The target is uroporphyrinogen-III synthase from an unclassified Thioalkalivibrio, possibly a single domain of it: ADAAETGRVTGLIEALIAGEVDAIAFTSQAQVRRLLAVARAGDRHDMLGVALERTVVAAIGPVVAEELRAHGISPAVVPEGRYFMKPLVSALTRHLRGTA

The starting antibody Fv, with its heavy (HC) and light (LC) chains each numbered sequentially: VH: QVQLVQSGAEVKKPGASVKVSCKASGYTFDIYGISWVRQAPGQGIEWMGWINPGDGDTNYAQKVQGRVTMTTDRSTSTAYMDLRSLRSDDTAVYYCARDGLSEFWVISIRAALGVWGQGTTVTVSS VL: DVVMTQSPLSLPVTLGQPASISCRSSQSLVNPFGLTGLNWFQQRPGQSPRRLIYKASSRDSGVPDRFSGSGSGTDFTLKISRVEAEDVGFYYCMQSLQDPYTFGGGTKVEIK

This is the structural model for those sequences.
């Protein structure tokens, strides 16, 4: 990961800790690992954990959900079958922004 | 602390263009959207559009579509709104405001327009 | 576009008395996650708008507890329990559920 990506992930962690995020949807194990690695590197791991308990956490499927659970994060939304998280998340984001 | 500081007042003739700047500080610029709104004298507030500083994606209100361009400079944490072909009814105070997180996998209703710039008065007269 | 209708347009109030402003949307402001995209703003004379309430009823940081928001779906209310002199100005509701964001026409609060 380059410095710009790390900066964006750090900013997301700070937004989560500040309570600025209503929901977050994880779509890959790599996203989960990267978020937690950056949080640890910035000495934010415990604060992020508390923040995620107060944030709606979704996982695209069981593989991502298990990755989250392996790190003590219990996702509130895990679909039973095939799940197209991108269309749902995009629709909700566009609902807020009108780019449906 | 989160702050948005805008460029100064502009006086323009019909047909000209205006470019308003909005410098952000105190937060990670790339991950929050920037909305632009305007308020004509004695009138309500009208949303003009939005930009994602992370990828440059934009969405413009229909009323200004074709005349507005919103851009960002990530190296200076500055957003710009360029309005072309100015008319007298474009006379307004123009505001930038920090919007929700711009990552498509994140929902942040609570961030929407929570921090505003001080406003930039644009007067269009002949 | 979502139409936001505010009433009253003008609200003269006596200091220390309550004030109530109504906002109605042309469609539900609730997203599929149950989050409501309704916001209230205060604009004091000569100043930028300041957000008071988000998600219909959540007070922004630093906003006095005399301000409260309520309602759901399409019908929303901002209340000021005891109006103070500093509350003079315009109040706007805004939906942030979808583009374009749309504002109510505003309510002018003034001391009579």
């Amino acid at each position: 990961a380059d410095a710009a990506e790390t900066g964006r992930v750090t900013g997301l962690i700070e937004a989560l800790i500040a309570g600025e995020v209503d929901a977050i949807a994880f779509t890959s194990q790599a996203q989960v690992r990267r978020l937690l690695a950056v949080a640890r590197a910035g000495d934010r791991h415990d604060m992020l954990g508390v923040a995620l308990e107060r944030t709606v956490v979704a996982a695209i499927g069981p593989v991502v959900a298990e990755e989250l659970r392996a790190h003590g994060i219990s996702p509130a939304v895990v679909p039973e079958g095939r799940y197209f998280m991108k269309p749902l998340v995009s629709a909700l984001t566009r609902h807020l922004r009108g780019t449906a | 602390q989160v702050q948005l500081v805008q460029s100064g007042a502009e006086v323009k003739k019909p047909g000209a263009s205006v470019k308003v700047s909005c410098k952000a500080s105190g937060y990670t610029f790339d991950i929050y959207g920037i909305s632009w709104v305007r308020q004509a004298p004695g009138q309500g507030i009208e949303w003009m559009g939005w930009i994602n500083p992370g990828d440059g994606d934009t969405n413009y209100a229909q009323k200004v579509q074709g005349r507005v361009t919103m851009t960002t400079d990530r190296s200076t944490s500055t957003a710009y709104m360029d309005l072309r072909s100015l008319r007298s009814d474009d006379t307004a105070v123009y505001y930038c405001a920090r919007d929700g997180l711009s990552e498509f996998w994140v929902i942040s209703i609570r961030a929407a327009l929570g921090v505003w710039g001080q406003g930039t008065t644009v007067t269009v007269s002949s | 576009d979502v139409v936001m209708t505010q009433s009253p347009l003008s609200l003269p109030v006596t200091l220390g008395q309550p004030a109530s402003i109504s906002c109605r949307s042309s469609q539900s402001l609730v997203n599929p996650f149950g989050l409501t995209g309704l916001n209230w703003f205060q604009q004091r004379p000569g100043q930028s708008p300041r957000r008071l309430i988000y998600k219909a009823s959540s007070r922004d940081s630093g906003v006095p507890d005399r301000f409260s928001g309520s309602g759901s779906g399409t019908d929303f209310t901002l209340k000021i329990s005891r109006v103070e002199a500093e509350d003079v100005g315009f109040y706007y509701c805004m939906q942030s559920l979808q583009d374009p964001y749309t504002f109510g026409g505003g309510t002018k609060v003034e001391i009579k």

All structures and binding effects here are model predictions, and experiments might show something different.

HC Leu101Phe with LC Phe33Trp/Leu35Pro is predicted to weaken binding relative to the starting design, our template. HC Leu101, in CDR-H3, packs against target Ala15 and Val21, while LC Phe33 and Leu35, in CDR-L1, rest on target Leu92 and Asp22. Larger rings may crowd these sites, and proline may distort the loop, but the variant cannot be placed reliably, so we keep the template.

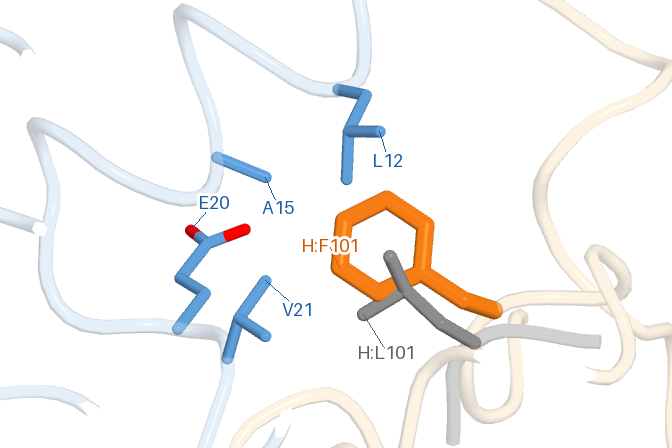
HC Leu101Phe beside target Leu12, Ala15, Glu20 and Val21, with the old side chain gray, the new one orange and target residues blue. Each close-up shows one of several predicted models, with close polar atoms joined by dashes; the text goes by what most predictions agree on, which may be fewer bonds.

In terms of predicted binding, HC Arg110Ile with LC Ser96Asp is a step backward from the template. HC Arg110 lies along the target's Gly19–Glu20 loop and hydrogen-bonds to Asp22 through its backbone. LC Ser96 just grazes target Leu96, a greasy neighbor that may suit a charge poorly. The variant's position is too uncertain to show the cause.

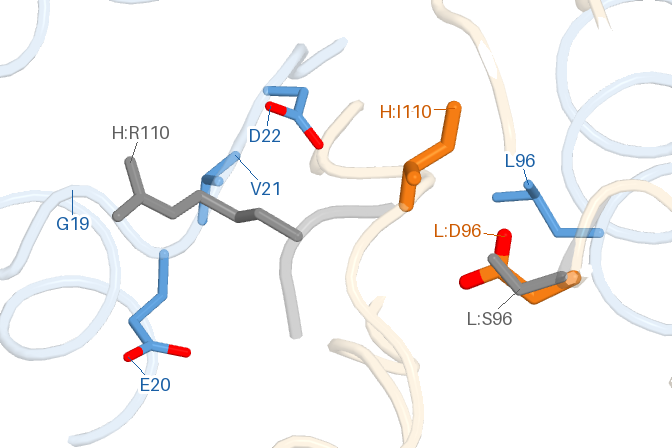
HC Arg110Ile and LC Ser96Asp, laid onto the template's pose, near target Gly19, Glu20, Asp22 and Leu96.

For this binder, HC Ile109Leu with LC Asp99Tyr is predicted to help binding. HC 109 keeps its backbone hydrogen bond to target Asp22. In CDR-L3, the tyrosine gives up the aspartate's hydrogen bonds to target Arg97 and Gly98, and simply packs on Gly98. The antibody shifts, losing HC contacts with Arg97 but bringing HC Phe104 onto target Arg8 and Leu12, and LC Phe33 onto target Leu88. The new packing may outweigh the polar losses. This becomes the template.

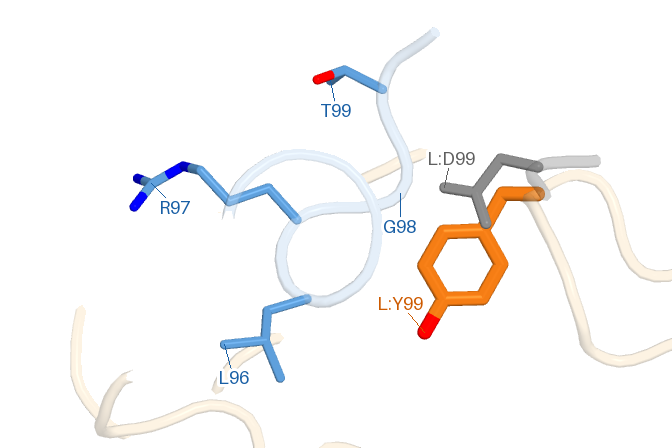
LC Asp99Tyr beside target Leu96, Arg97, Gly98 and Thr99.

The HC Arg98Lys/Leu109His variant's computed binding underperforms the template's. HC Arg98 forms a salt bridge with target Glu20, which the shorter lysine hardly reaches, despite having the same charge. The histidine preserves the backbone bond to target Asp22, but the pose moves and HC Leu101 leaves target Ala15 and Val21. Either loss could matter.

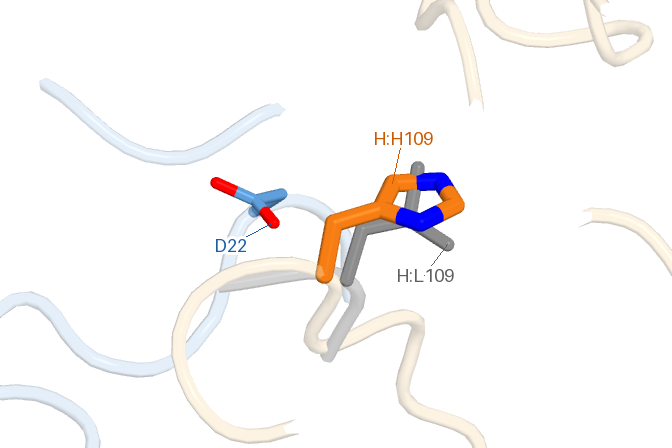
HC Leu109His beside target Asp22, with the old binder laid onto the new pose.

HC Trp105Gly/Gly114Ala with LC Leu97Phe strengthens predicted binding. The tryptophan packs on target Ala25 and Thr27. Glycine surrenders that packing but keeps the main-chain hydrogen bond to Ala25, on a target strand. HC Ala114 makes no lasting contact, and LC Phe97 only brushes target His95 and Leu96. As the pose adjusts, HC Tyr32 settles on target Glu20. Perhaps shedding bulk lets the loop seat better, though no swap is tested alone. We carry all three forward.

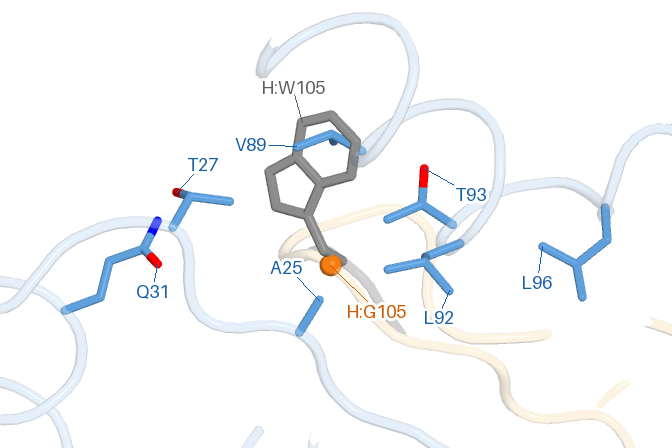
HC Trp105Gly near target Ala25, Thr27, Gln31 and Leu92.

As modelled, HC Arg110Lys/Ala111Gln is a step back in binding. The swapped positions keep their contacts, a backbone bond to target Asp22 and packing on Glu20. The change comes elsewhere: HC Tyr32 no longer packs on Glu20, and HC Arg98 loses its salt bridge to it. The longer glutamine may be getting in their way.

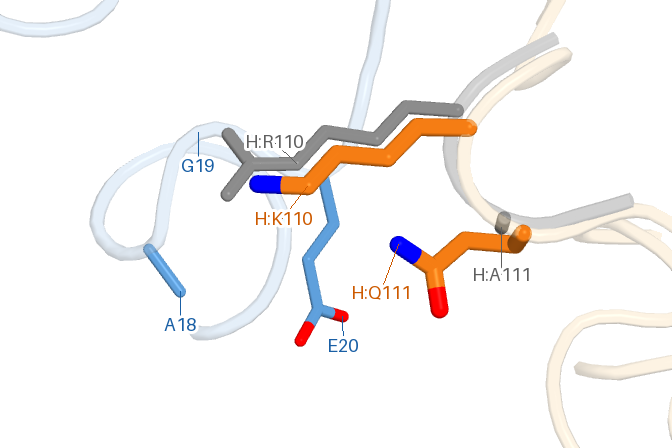
HC Arg110Lys/Ala111Gln beside target Ala18, Gly19 and Glu20.

HC Ile31Val/Tyr32Gly is expected to hinder binding severely. In CDR-H1, Ile31 covers Arg8 and Gly11 on a target helix, while Tyr32 both packs on and hydrogen-bonds to target Glu20. Valine has less reach and glycine has no side chain, so the swaps plausibly loosen both holds. No dependable pose emerges to confirm that.

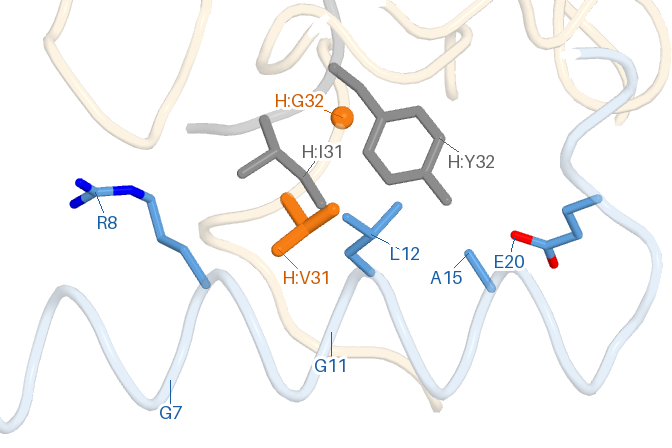
HC Ile31Val/Tyr32Gly near target Arg8, Gly11, Ala15 and Glu20.

The variant with HC Gly54Tyr/Phe104Pro and LC Pro32Gly/Tyr99Arg outperforms the template in predicted binding. HC Tyr54, in CDR-H2, gains packing on target Arg8, while proline abandons the phenylalanine's contacts with target Arg8, Val9 and Leu12. LC 32 has no steady contact before or after, and LC Arg99 packs on target Gly98, where the tyrosine only grazed His95.

The pose shifts, costing HC Tyr32 its packing on Glu20 but taking HC Arg74 away from the like-charged Arg8. An aromatic ring in place of a repelling charge should suit that arginine, though the credit cannot be divided. This is our new template.

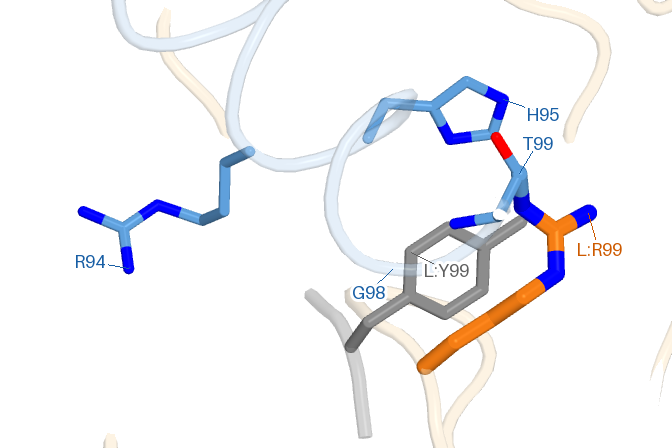
LC Tyr99Arg near target Arg94, His95, Gly98 and Thr99.

HC Asp57Asn/Val106Ile/Ala111Thr leaves predicted binding essentially unchanged. Isoleucine adds target Leu12 to the valine's hydrophobic contacts with Val21 and Ile24. HC Thr111 still packs on target Glu20, and HC 57 stays out of steady contact. Losses elsewhere, including the HC Arg98 salt bridge, may cancel the extra packing. The template stays.

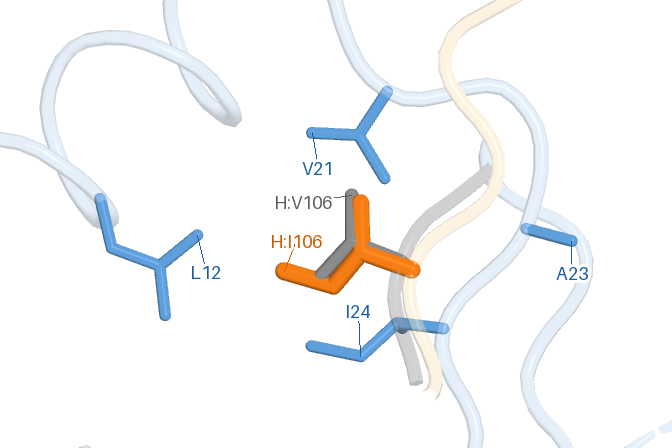
HC Val106Ile among target Leu12, Val21, Ala23 and Ile24.

In terms of computed binding, HC Leu113Phe with LC Phe33Leu is neither a gain nor a loss. HC 113 has no lasting hold on the target in either form. LC Phe33 spans target Ala23, Val56, Ala58, Val77 and Leu92, whereas leucine keeps only Leu92. That much lost packing might be expected to hurt, and the contacts do not explain why it doesn't. We keep the template.

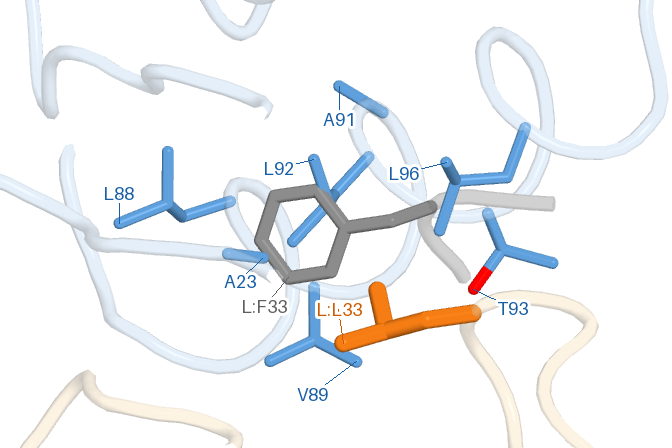
LC Phe33Leu near target Ala23, Leu88, Ala91 and Leu92.

For this binder, HC Gly105Val with LC Phe97Val greatly hinders predicted binding. HC Val105 keeps the main-chain bond to target Ala25 and even adds packing there, while LC 97 remains at the fringe of target His95. So the contacts offer no clear reason. A branched side chain might strain a loop shape that glycine adopts easily.

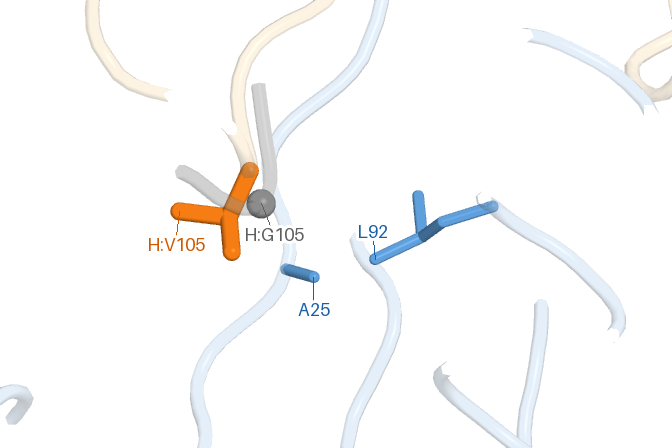
HC Gly105Val beside target Ala25 and Leu92.

The HC Ser102Val/Ile107Phe/Arg110Ala variant's modelled binding outperforms the template's. HC Phe107 retains the main-chain bonds to target Asp22 and Ala23, and offers Ala23 and Leu92 a broader hydrophobic face. HC Ala110 trades the arginine's hold on target Gly19 for packing on Glu20, keeping its backbone bond to Asp22. HC 102 has no steady contact either way. HC Tyr32 returns to Glu20 and HC Val106 reaches target Leu12, suggesting a snugger fit overall. All three swaps enter the template.

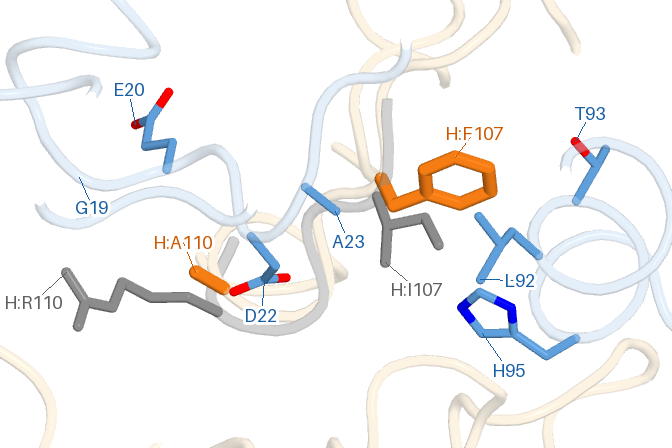
HC Ile107Phe/Arg110Ala near target Gly19, Glu20, Asp22, Ala23 and Leu92.

HC Leu101Tyr with LC Tyr101Leu weakens predicted binding. The new HC tyrosine still packs on target Ala15 and Val21, and adds a hydrogen bond to Glu20. But Glu20 loses its packing with HC Tyr32 and its salt bridge with HC Arg98, so the new partner may be displacing better ones. The LC swap also removes a faint touch on target Leu96.

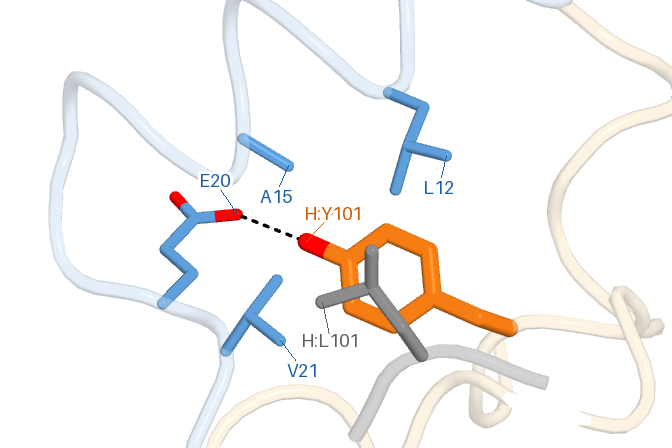
HC Leu101Tyr beside target Leu12, Ala15, Glu20 and Val21.

In predicted binding, HC Leu101Trp with LC Gly32Met/Gln98Tyr is a large step backward. The tryptophan packs on target Leu12 and Ala15 but lets go of Val21. LC Met32 makes no stable contact, and LC Tyr98 forfeits the glutamine's packing on target His95. The antibody shifts, and CDR-H1 loses contacts with target Arg8, Gly11 and Glu20, as though the bulky ring were prying it away.

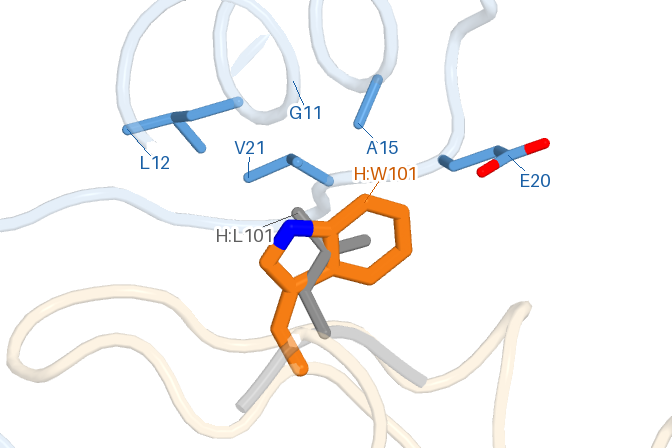
HC Leu101Trp near target Gly11, Leu12, Ala15, Glu20 and Val21.

HC Gly105Val/Phe107Lys with LC Arg99Asp is computed to hinder binding sharply. The main-chain bonds to the target strand survive, and valine again packs on Ala25. But lysine brings a charge to a hydrophobic site and loses target Leu92. LC Asp99 ends a like-charge encounter with target Arg97, yet hardly touches it, and gives up the arginine's packing and its hydrogen bond to the target Leu96 backbone. The pose shifts too, and any of the swaps could contribute.

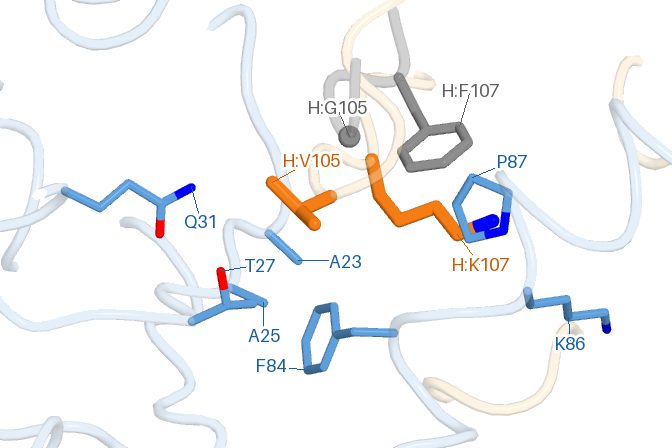
HC Phe107Lys and Gly105Val near target Ala23, Ala25, Thr27 and Lys86.

The variant with HC Leu101Val/Ser108Arg and LC Leu35Glu falls far short of the template in predicted binding. Valine only skims target Ala15 and Val21, where leucine packs. HC Arg108, like the serine, merely brushes target Glu20 and Asp22, forming no salt bridge. LC Glu35 replaces packing on Asp22 with a negative charge beside it, which is likely repulsive.

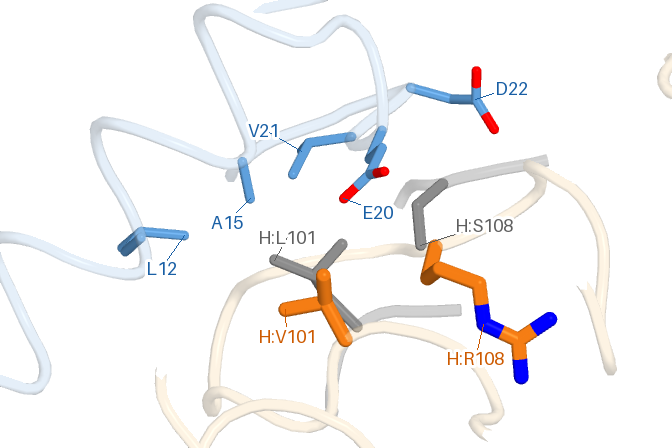
HC Leu101Val/Ser108Arg near target Leu12, Ala15, Glu20, Val21 and Asp22.

The best design overall is therefore the template formed when HC Ser102Val/Ile107Phe/Arg110Ala joined the earlier retained swaps. It has a confidently modelled interface and is predicted to bind far better than the start.

Its sequence: VH: QVQLVQSGAEVKKPGASVKVSCKASGYTFDIYGISWVRQAPGQGIEWMGWINPYDGDTNYAQKVQGRVTMTTDRSTSTAYMDLRSLRSDDTAVYYCARDGLVEPGVFSLAAALAVWGQGTTVTVSS VL: DVVMTQSPLSLPVTLGQPASISCRSSQSLVNGFGLTGLNWFQQRPGQSPRRLIYKASSRDSGVPDRFSGSGSGTDFTLKISRVEAEDVGFYYCMQSFQRPYTFGGGTKVEIK

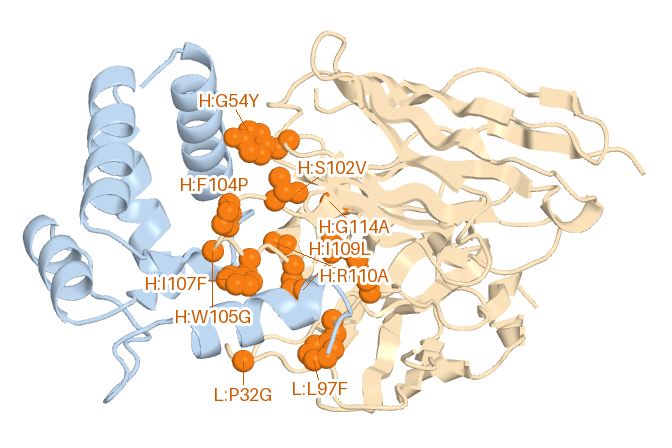
The whole final complex, with the target pale blue, the binder pale orange and side chains that differ from the start as orange spheres.

So what does this target want? The predictions favor a CDR-H3 that pairs its backbone with the target's Asp22–Ala25 strand, through HC 105, 107, 109 and 110. Around that pairing they favor glycine at HC 105, valine or isoleucine at HC 106, and a hydrophobe such as phenylalanine at HC 107, facing target Leu92. Leucine suits HC 101, against target Ala15 and Val21, since every variant with a larger or smaller residue there fares worse.

Target Glu20 appears best served by HC Tyr32 and Arg98, with small neighbors at HC 110 and 111. Target Arg8 takes a salt bridge from HC Asp30 and packing from HC Ile31 and Tyr54. Target Asp22 pairs with LC Lys55 and Leu35, while LC Phe33 and CDR-L3 cover the target helix from Leu92 to Arg97.

Although the swaps all come in groups, the predictions argue against valine at HC 105, a charge at HC 107, trimming HC 31 and 32, crowding target Glu20, and placing an acid beside target Asp22.